A phenylalanine on a helix of the EH domain of END3, an actin cytoskeleton-regulatory complex protein from Eremothecium gossypii, sits at the heart of this site. Nonpolar neighbours extend the patch, and acidic loops flank it.

The target sequence: EIKKYWQIFSGLSPSDNKVTHDQVAPILHNSKLEAGVLGKIWFLSDIDGDGNLDFEEFVICMRLIFDMVNQNITAVPDELPDWLVPGSKVE

The starting antibody Fv: VH: QVQLVQSGAEVKKPGASVKVSCKASGYTSIYKAIHWVRQAPGQGLEWMGYIAPAYGYTKYNEKFRGKATMTSDTSASTAYMELSSLRSDDTAVYYCARGEGRYSGLAYWGQGTTVTVSS VL: DIVMTQSPSTLSASVGDRVTITCKASQDIKSRLAWYQQKPGKAPKLLISDASSLQSGVPSRFSGSGSGTEFTLTISSLQPDDFATYFCQQVRRSPYTFGQGTKLEIK

The two are predicted to dock like this:
């Protein structure tokens, strides 16, 4: 599962180990989720609010998109579960 | 050197609405949330919610849902909070504030906007 | 909602004293706690983030400690500029509640 996300991430041509909103935007739009849902997903994923996702943040974004698309969840949670928060972002 | 400059003091009658603005300058980003915090006279601080200007995503303290409406104009680097159906207990100083990330503290604060509701 | 309880509500102290302010959370907030200083008529000023990380420009006499549900702000040697009201805030989950405040007064 992480290998799939790494392949997608690497394919977006990351700079300084981050991908920009513009680089991720096609994935967001191709999900066919409503704009409000995408906005919530992005905000939850971009933990430090810099407008870019490192790989850990990218995985959060992809997981939330896939879980919504595959109907594994019916709504994006208001807060990330503790187990989904990257260790580098807890401190 | 982020600066948040708020609109001026307002005096309103019960039942009216007020819209407070918060203009950001310096290093700004549409991905940083702008928080709103109120402080009634002689009281502590109360978190009201935030708006993330990218996509216009908002999160409200449920206490203020229906009372406060948060919006933004990203082209003007300005966030807004509208308070509707004002009552005397809405009298307070309203601050906008911003941090460096979702879990960080609020490093930058506006000067506050005093809203006075009296009959 | 996570309730933040500060103690004491008011603290009288003299210049040079060591003071400690406590903040208790009703739930585990990890290290997601901020401390603020507020003087009358002014906006709050962030002192400490992540329970113990001192903000740039804040004097080193300020320190924070704790994790989980109990946190402390310590001022090692009070200066005249330190007489103010202090607030903690949890930033673990919304609503991001503040403690009720601790007013630090001249003895």
């Amino acid at each position: 599962e992480i290998k799939k996300y790494w392949q997608i991430f690497s394919g977006l041509s990351p700079s300084d180990n981050k991908v920009t909103h513009d680089q991720v935007a096609p994935i967001l739009h191709n999900s066919k989720l409503e704009a409000g849902v995408l906005g919530k997903i992005w905000f939850l994923s971009d933990i430090d609010g810099d407008g870019n996702l490192d790989f850990e943040e990218f995985v959060i974004c992809m997981r939330l998109i896939f879980d919504m698309v595959n109907q594994n969840i019916t709504a994006v949670p208001d807060e990330l579960p503790d187990w989904l928060v990257p260790g580098s972002k807890v401190e | 050197q982020v600066q948040l400059v708020q609109s001026g003091a307002e005096v309103k009658k019960p039942g009216a609405s007020v819209k407070v603005s918060c203009k950001a300058s310096g290093y700004t980003s549409i991905y940083k949330a702008i928080h709103w915090v109120r402080q009634a006279p002689g009281q502590g601080l109360e978190w009201m919610g935030y708006i993330a200007p990218a996509y216009g995503y908002t999160k409200y303290n449920e206490k203020f849902r229906g009372k406060a409406t948060m919006t933004s104009d990203t082209s003007a680097s300005t966030a807004y909070m509208e308070l509707s159906s004002l009552r005397s207990d809405d009298t307070a100083v309203y601050y906008c504030a911003r941090g460096e990330g979702r879990y960080s503290g609020l490093a930058y604060w506006g000067q506050g906007t005093t809203v006075t509701v009296s009959s | 909602d996570i309730v933040m309880t500060q103690s004491p509500s008011t603290l009288s102290a003299s210049v040079g004293d060591r003071v400690t302010i406590t903040c208790k959370a009703s739930q585990d907030i990890k290290s997601r706690l901020a401390w603020y200083q507020q003087k009358p008529g002014k906006a709050p000023k962030l002192l400490i983030s992540d329970a113990s990380s001192l903000q740039s420009g804040v004097p080193s006499r300020f320190s924070g400690s704790g994790s989980g549900t109990e946190f402390t702000l310590t001022i090692s040697s009070l200066q005249p500029d330190d007489f103010a009201t202090y607030f903690c805030q949890q930033v673990r989950r919304s609503p991001y509640t503040f403690g009720q405040g601790t007013k630090l007064e001249i003895k």

That phenylalanine is F43, and all three heavy-chain CDRs converge on it. Binder residues are marked HC or LC for heavy or light chain, unmarked residues are the target's, and numbering runs sequentially along each chain. All structures and changes in binding here are computed predictions, with nothing measured at the bench. Each mutant is compared with its parent, the best design so far.

## LC Y96N

LC Y96, in CDR-L3, only grazes E79. With asparagine there, predicted affinity holds level and the parent stays. The new side chain has no steady contact, and LC R93 leaves E79, so neither touch seems to count for much.

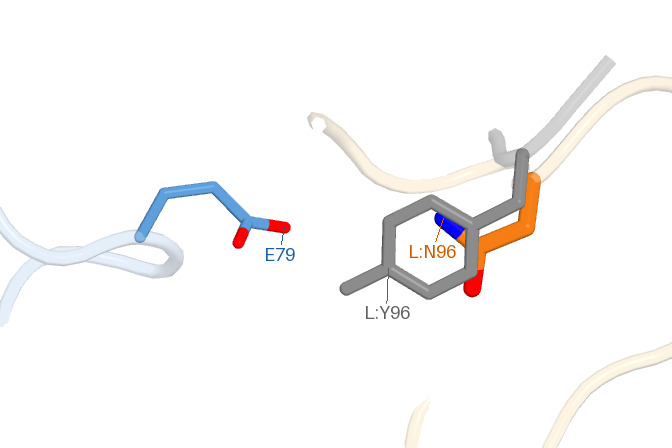
LC Y96N near E79, with the old side chain gray, the new one orange and target residues blue. Here and below, any dashes link polar atoms that lie close in one sampled model; the discussion ignores those that don't recur across predictions.

## HC K32R

In CDR-H1, HC K32 hydrogen-bonds to the D48 backbone and rests against G49. Arginine makes the modelled interaction weaker and is dropped. Its position cannot be assigned reliably, but positive charge alone appears insufficient in this parent.

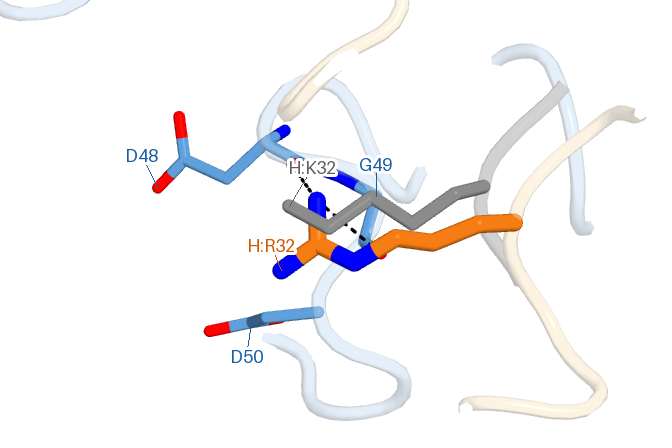
HC K32R beside D48, G49 and D50.

## HC K59Y

This swap replaces a CDR-H2 lysine that lies against D78 and forms a salt bridge with it. The predicted effect is neutral, so lysine remains. Tyrosine still touches D78, while contacts shuffle around H21, W42 and G49. The salt bridge is either dispensable or offset by those shifts.

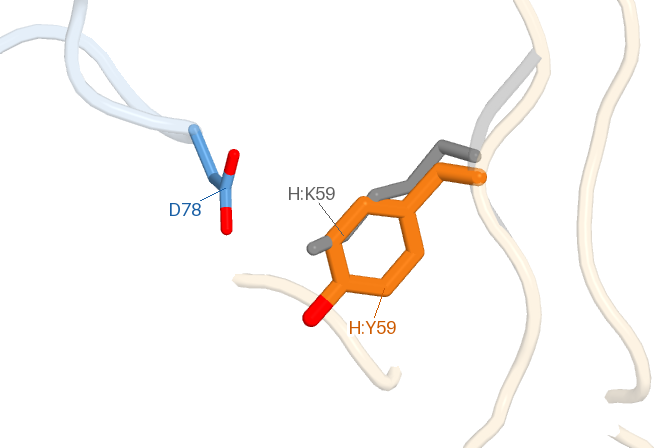
HC K59Y next to D78.

## HC Y31A

The ring of HC Y31, in CDR-H1, nestles against H21, W42 and G51. Cut it back to alanine and predicted affinity falls sharply, so the parent stands. The mutant's geometry is uncertain, though a methyl group presumably cannot cover the surface the ring does.

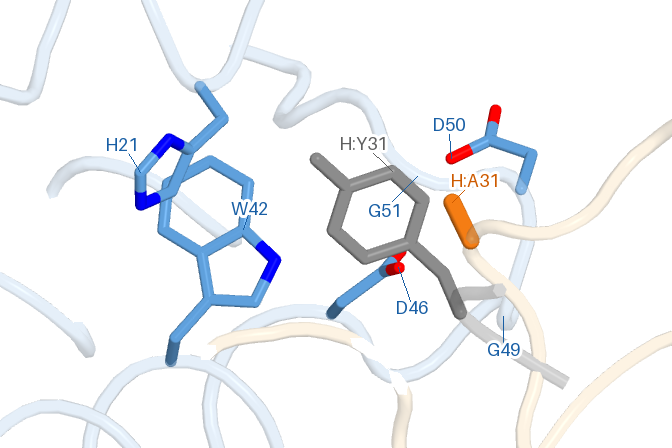
HC Y31A among H21, W42 and the loop around G51.

## HC R102S

From CDR-H3, HC R102 lies across F43, L44 and I47 and shares a main-chain hydrogen bond with I47. Serine has a slightly negative predicted effect and is not kept. It preserves that bond and adds another to the I47 backbone, but gives up the nonpolar contacts, which probably explains the small cost.

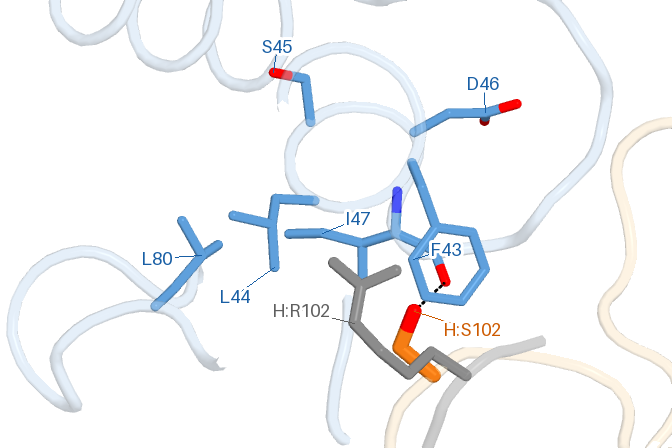
HC R102S facing F43, L44 and I47.

## HC R102V

Valine now replaces the same arginine over F43, L44 and I47. The modelled interaction is about as strong as before, and arginine stays. Valine retains the main-chain bond and touches F43 and I47. Set beside serine, this suggests that nonpolar contact matters more here than charge.

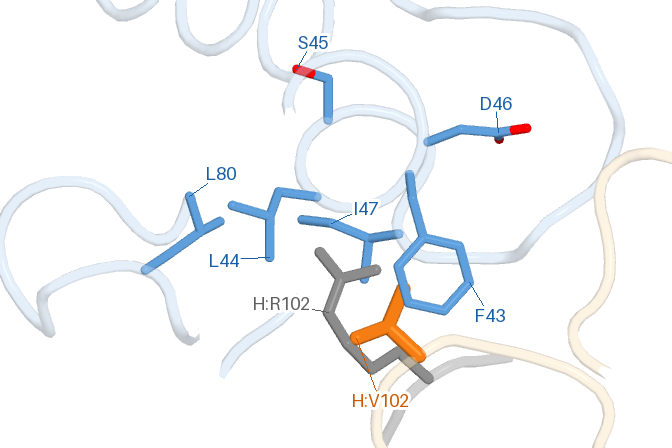
HC R102V with F43, L44, I47 and L80.

## HC E100N

HC E100, in CDR-H3, only brushes D48. Asparagine leaves predicted affinity essentially unchanged and is not adopted. It is just as peripheral to D48, so there is probably little repulsion between the two acids to relieve.

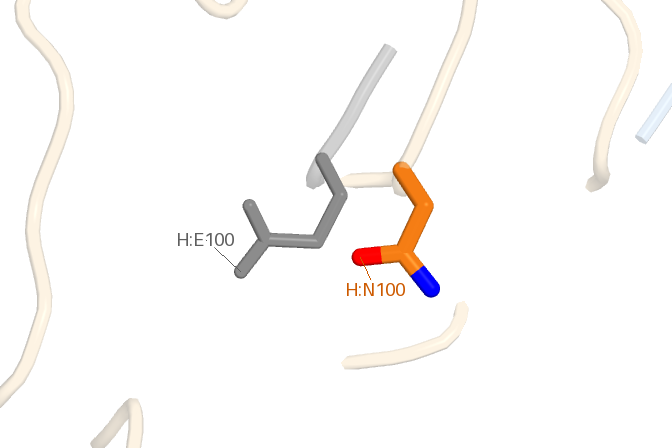
HC E100N, with no target residue near enough to draw.

## HC A52L

The methyl group of HC A52, in CDR-H2, meets F43. With leucine, predicted affinity rises, and this mutant becomes the parent. F43 is still the partner, and LC S94 loses a hydrogen bond to E79. The contacts alone do not explain the gain, but the larger aliphatic group plausibly covers the ring more fully.

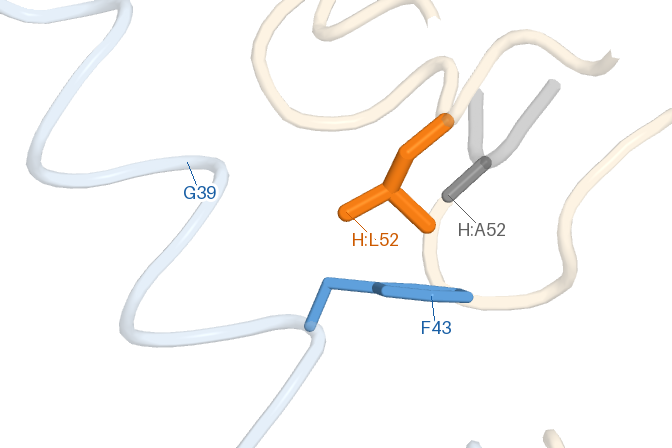
HC A52L beside G39 and F43.

## HC K32H

In this parent, HC K32 bonds to the backbones of D48 and G49 and leans on G49. The predicted effect of histidine is strongly negative, so lysine is retained. No dependable placement emerges. A shorter, stiffer, mostly neutral side chain may fail to reach the loop's carbonyls.

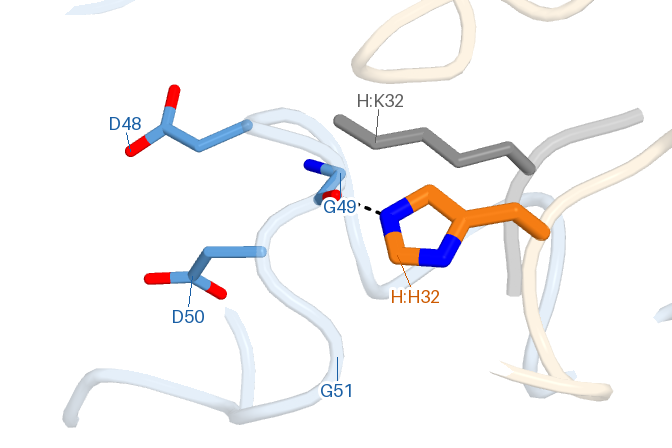
HC K32H at the loop from D48 to G51.

## LC R32Y

LC R32, in CDR-L1, makes only glancing contact with V85. The modelled interaction gets stronger with tyrosine, which is carried forward. Its ring settles on V90, while HC Y103 reaches V85, LC K30 meets D82 and LC R92 bonds to the L80 backbone. An aromatic ring likely suits these valines better than a charged group, and the neighbours' new contacts may contribute.

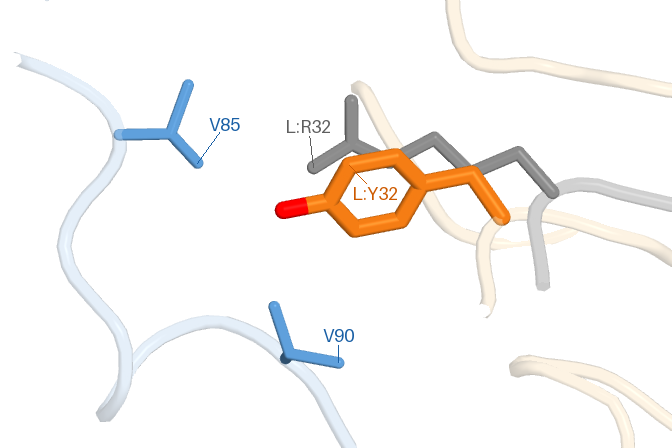
LC R32Y near V85 and V90.

## HC K32R on the current parent

Arginine again replaces the lysine that holds the D48 and G49 backbones, now alongside HC L52 and LC Y32. Predicted affinity hardly moves, and lysine stays. Arginine reproduces those bonds, and HC S29 and HC Y31 also engage G49. Given its earlier cost, tolerance for arginine seems to depend on the surrounding interface.

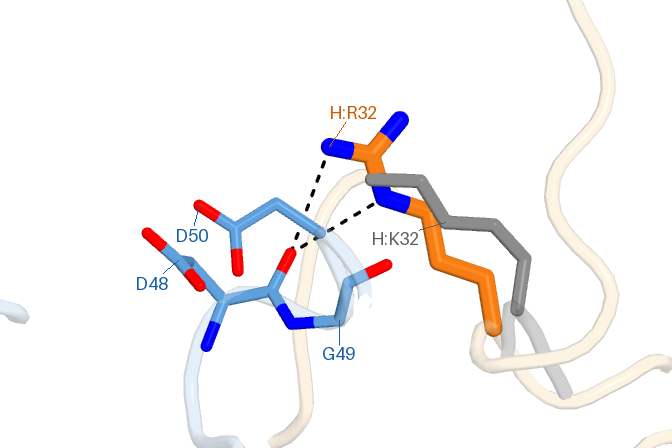
HC K32R in the current parent, with D48, G49 and D50.

## LC Y96W

LC Y96 hydrogen-bonds to E79 in this parent. On swapping in tryptophan, the modelled interaction gets much weaker, and the mutant is set aside. There is no trustworthy geometry to inspect. Since the smaller asparagine is tolerated in the starting design, excess bulk is a likelier cause than the missing hydroxyl.

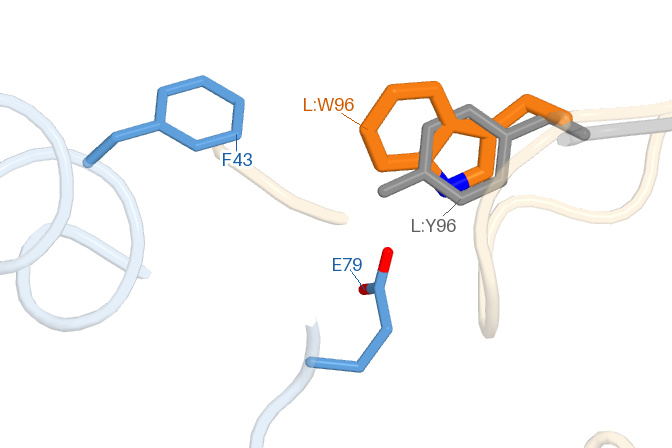
LC Y96W near F43 and E79.

## HC A54L

HC A54, in CDR-H2, has no consistent contact with the target. Leucine has a positive predicted effect and joins the parent. It reaches H21 and W42, taking over W42 from HC Y31 and HC Y55, while HC Y55 picks up L28. The gain probably comes from filling space that alanine leaves open beside the target's rings.

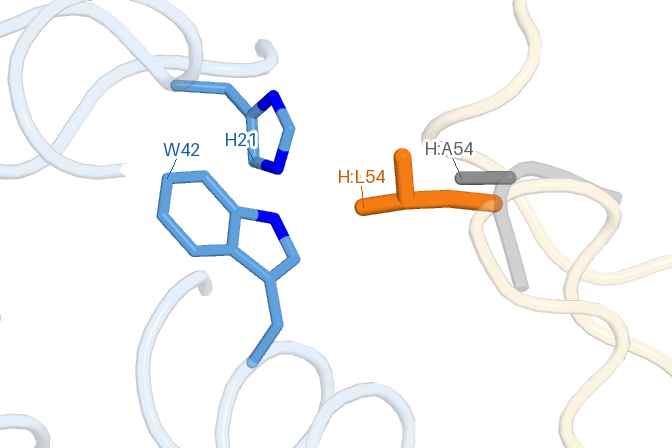
HC A54L with H21 and W42.

## HC Y57L

Further along CDR-H2, HC Y57 covers G39, K40 and F43. Predicted affinity falls with leucine, so tyrosine stays. Leucine keeps K40 and F43 but misses G39, and among other shifts HC Y55 loses L28 and L38. A broad, flat ring seems better able to lie along this helix and support its neighbour.

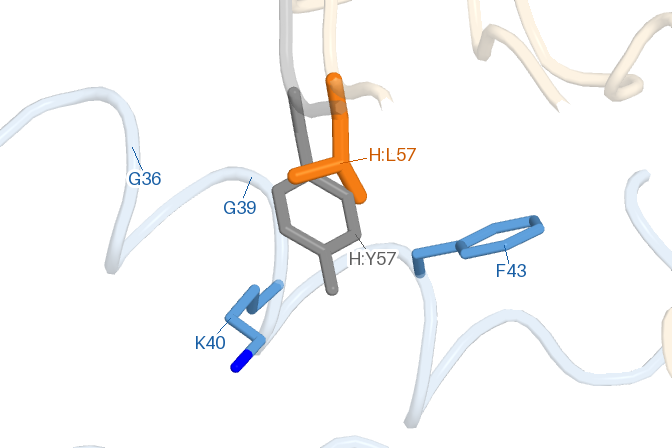
HC Y57L against G36, G39, K40 and F43.

## HC S29N

HC S29, in CDR-H1, sits at the very edge of G49. Asparagine makes no appreciable difference to predicted affinity and is left out. It remains just as marginal, which may be why, although a few contacts rearrange around D82, V85 and V90.

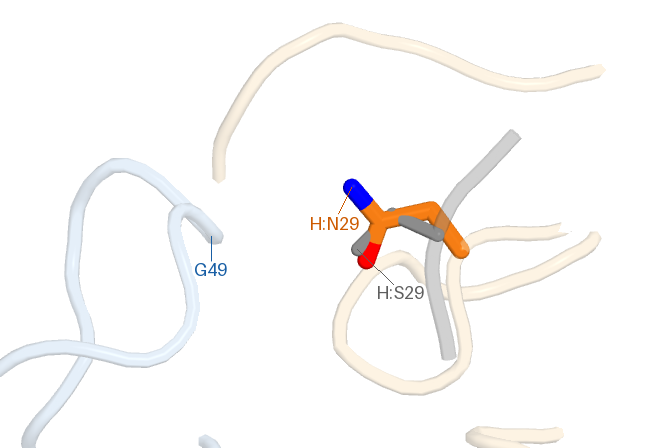
HC S29N beside G49.

## LC R92Y

LC R92, in CDR-L3, forms a salt bridge with D82 and bonds to the L80 backbone. The predicted effect of tyrosine is neutral, leaving the parent in place. Tyrosine hydrogen-bonds to D82 while LC K30 takes up a salt bridge there, which may compensate for the lost arginine.

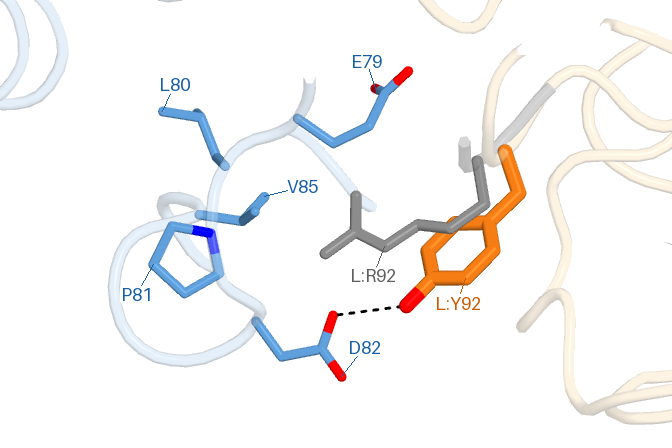
LC R92Y with the stretch from E79 to D82, and V85.

## LC K30Y

LC K30, in CDR-L1, rests on D82 and bonds to its backbone. With tyrosine the modelled interaction holds steady, and the swap is not kept. Tyrosine also touches and hydrogen-bonds to D82, so it appears an adequate substitute, even though contacts with V85 and V90 slip elsewhere.

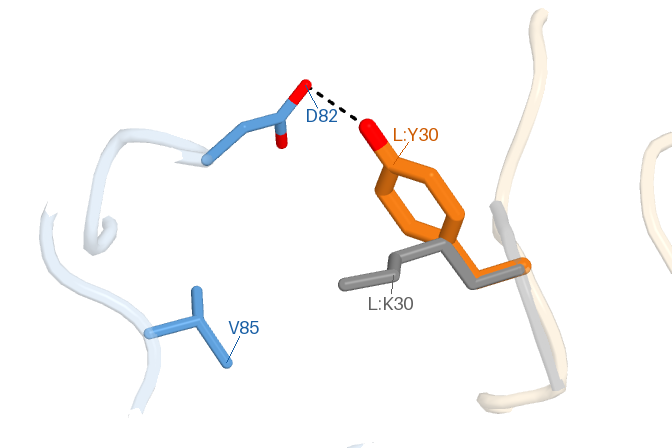
LC K30Y near D82 and V85.

## What the target wants

The best design of the series combines HC A52L, HC A54L and LC R32Y. Its modelled interaction is far stronger than the start's, though the predicted interface is only moderately certain.

Its sequence: VH: QVQLVQSGAEVKKPGASVKVSCKASGYTSIYKAIHWVRQAPGQGLEWMGYILPLYGYTKYNEKFRGKATMTSDTSASTAYMELSSLRSDDTAVYYCARGEGRYSGLAYWGQGTTVTVSS VL: DIVMTQSPSTLSASVGDRVTITCKASQDIKSYLAWYQQKPGKAPKLLISDASSLQSGVPSRFSGSGSGTEFTLTISSLQPDDFATYFCQQVRRSPYTFGQGTKLEIK

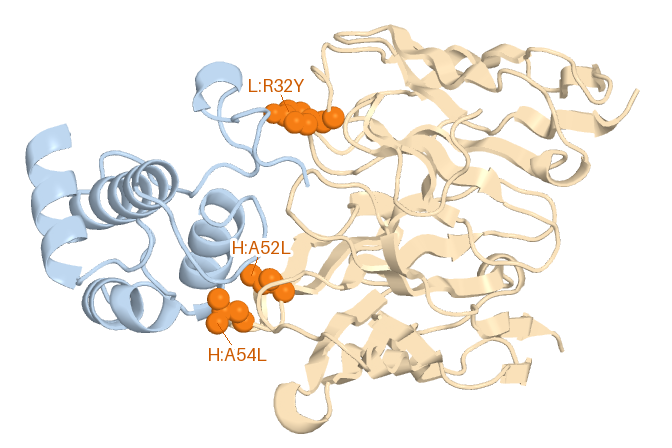
The final complex, with the target pale blue, the binder pale orange and side chains that differ from the start as orange spheres.

The predictions favor generous nonpolar cover over F43, W42 and H21. That means leucines at HC 52 and HC 54, with tyrosines retained at HC 31 and HC 57. HC A33, HC Y50 and HC Y55 complete this surface but are untested. HC 102 does best with enough hydrocarbon to reach F43 and I47, whether from arginine or valine, and tyrosine is preferred to arginine at LC 32, beside V90.

Among polar contacts, the clearest predicted preference is for a long, positively charged donor at HC 32 facing the D48 and G49 backbones, with lysine more dependable than arginine. The salt bridges from HC 59 to D78 and from LC 92 to D82 can each be exchanged for a tyrosine contact at little predicted cost. The swaps to avoid are those that strip the ring from HC 31 or HC 57, put histidine at HC 32, or bring tryptophan into LC 96.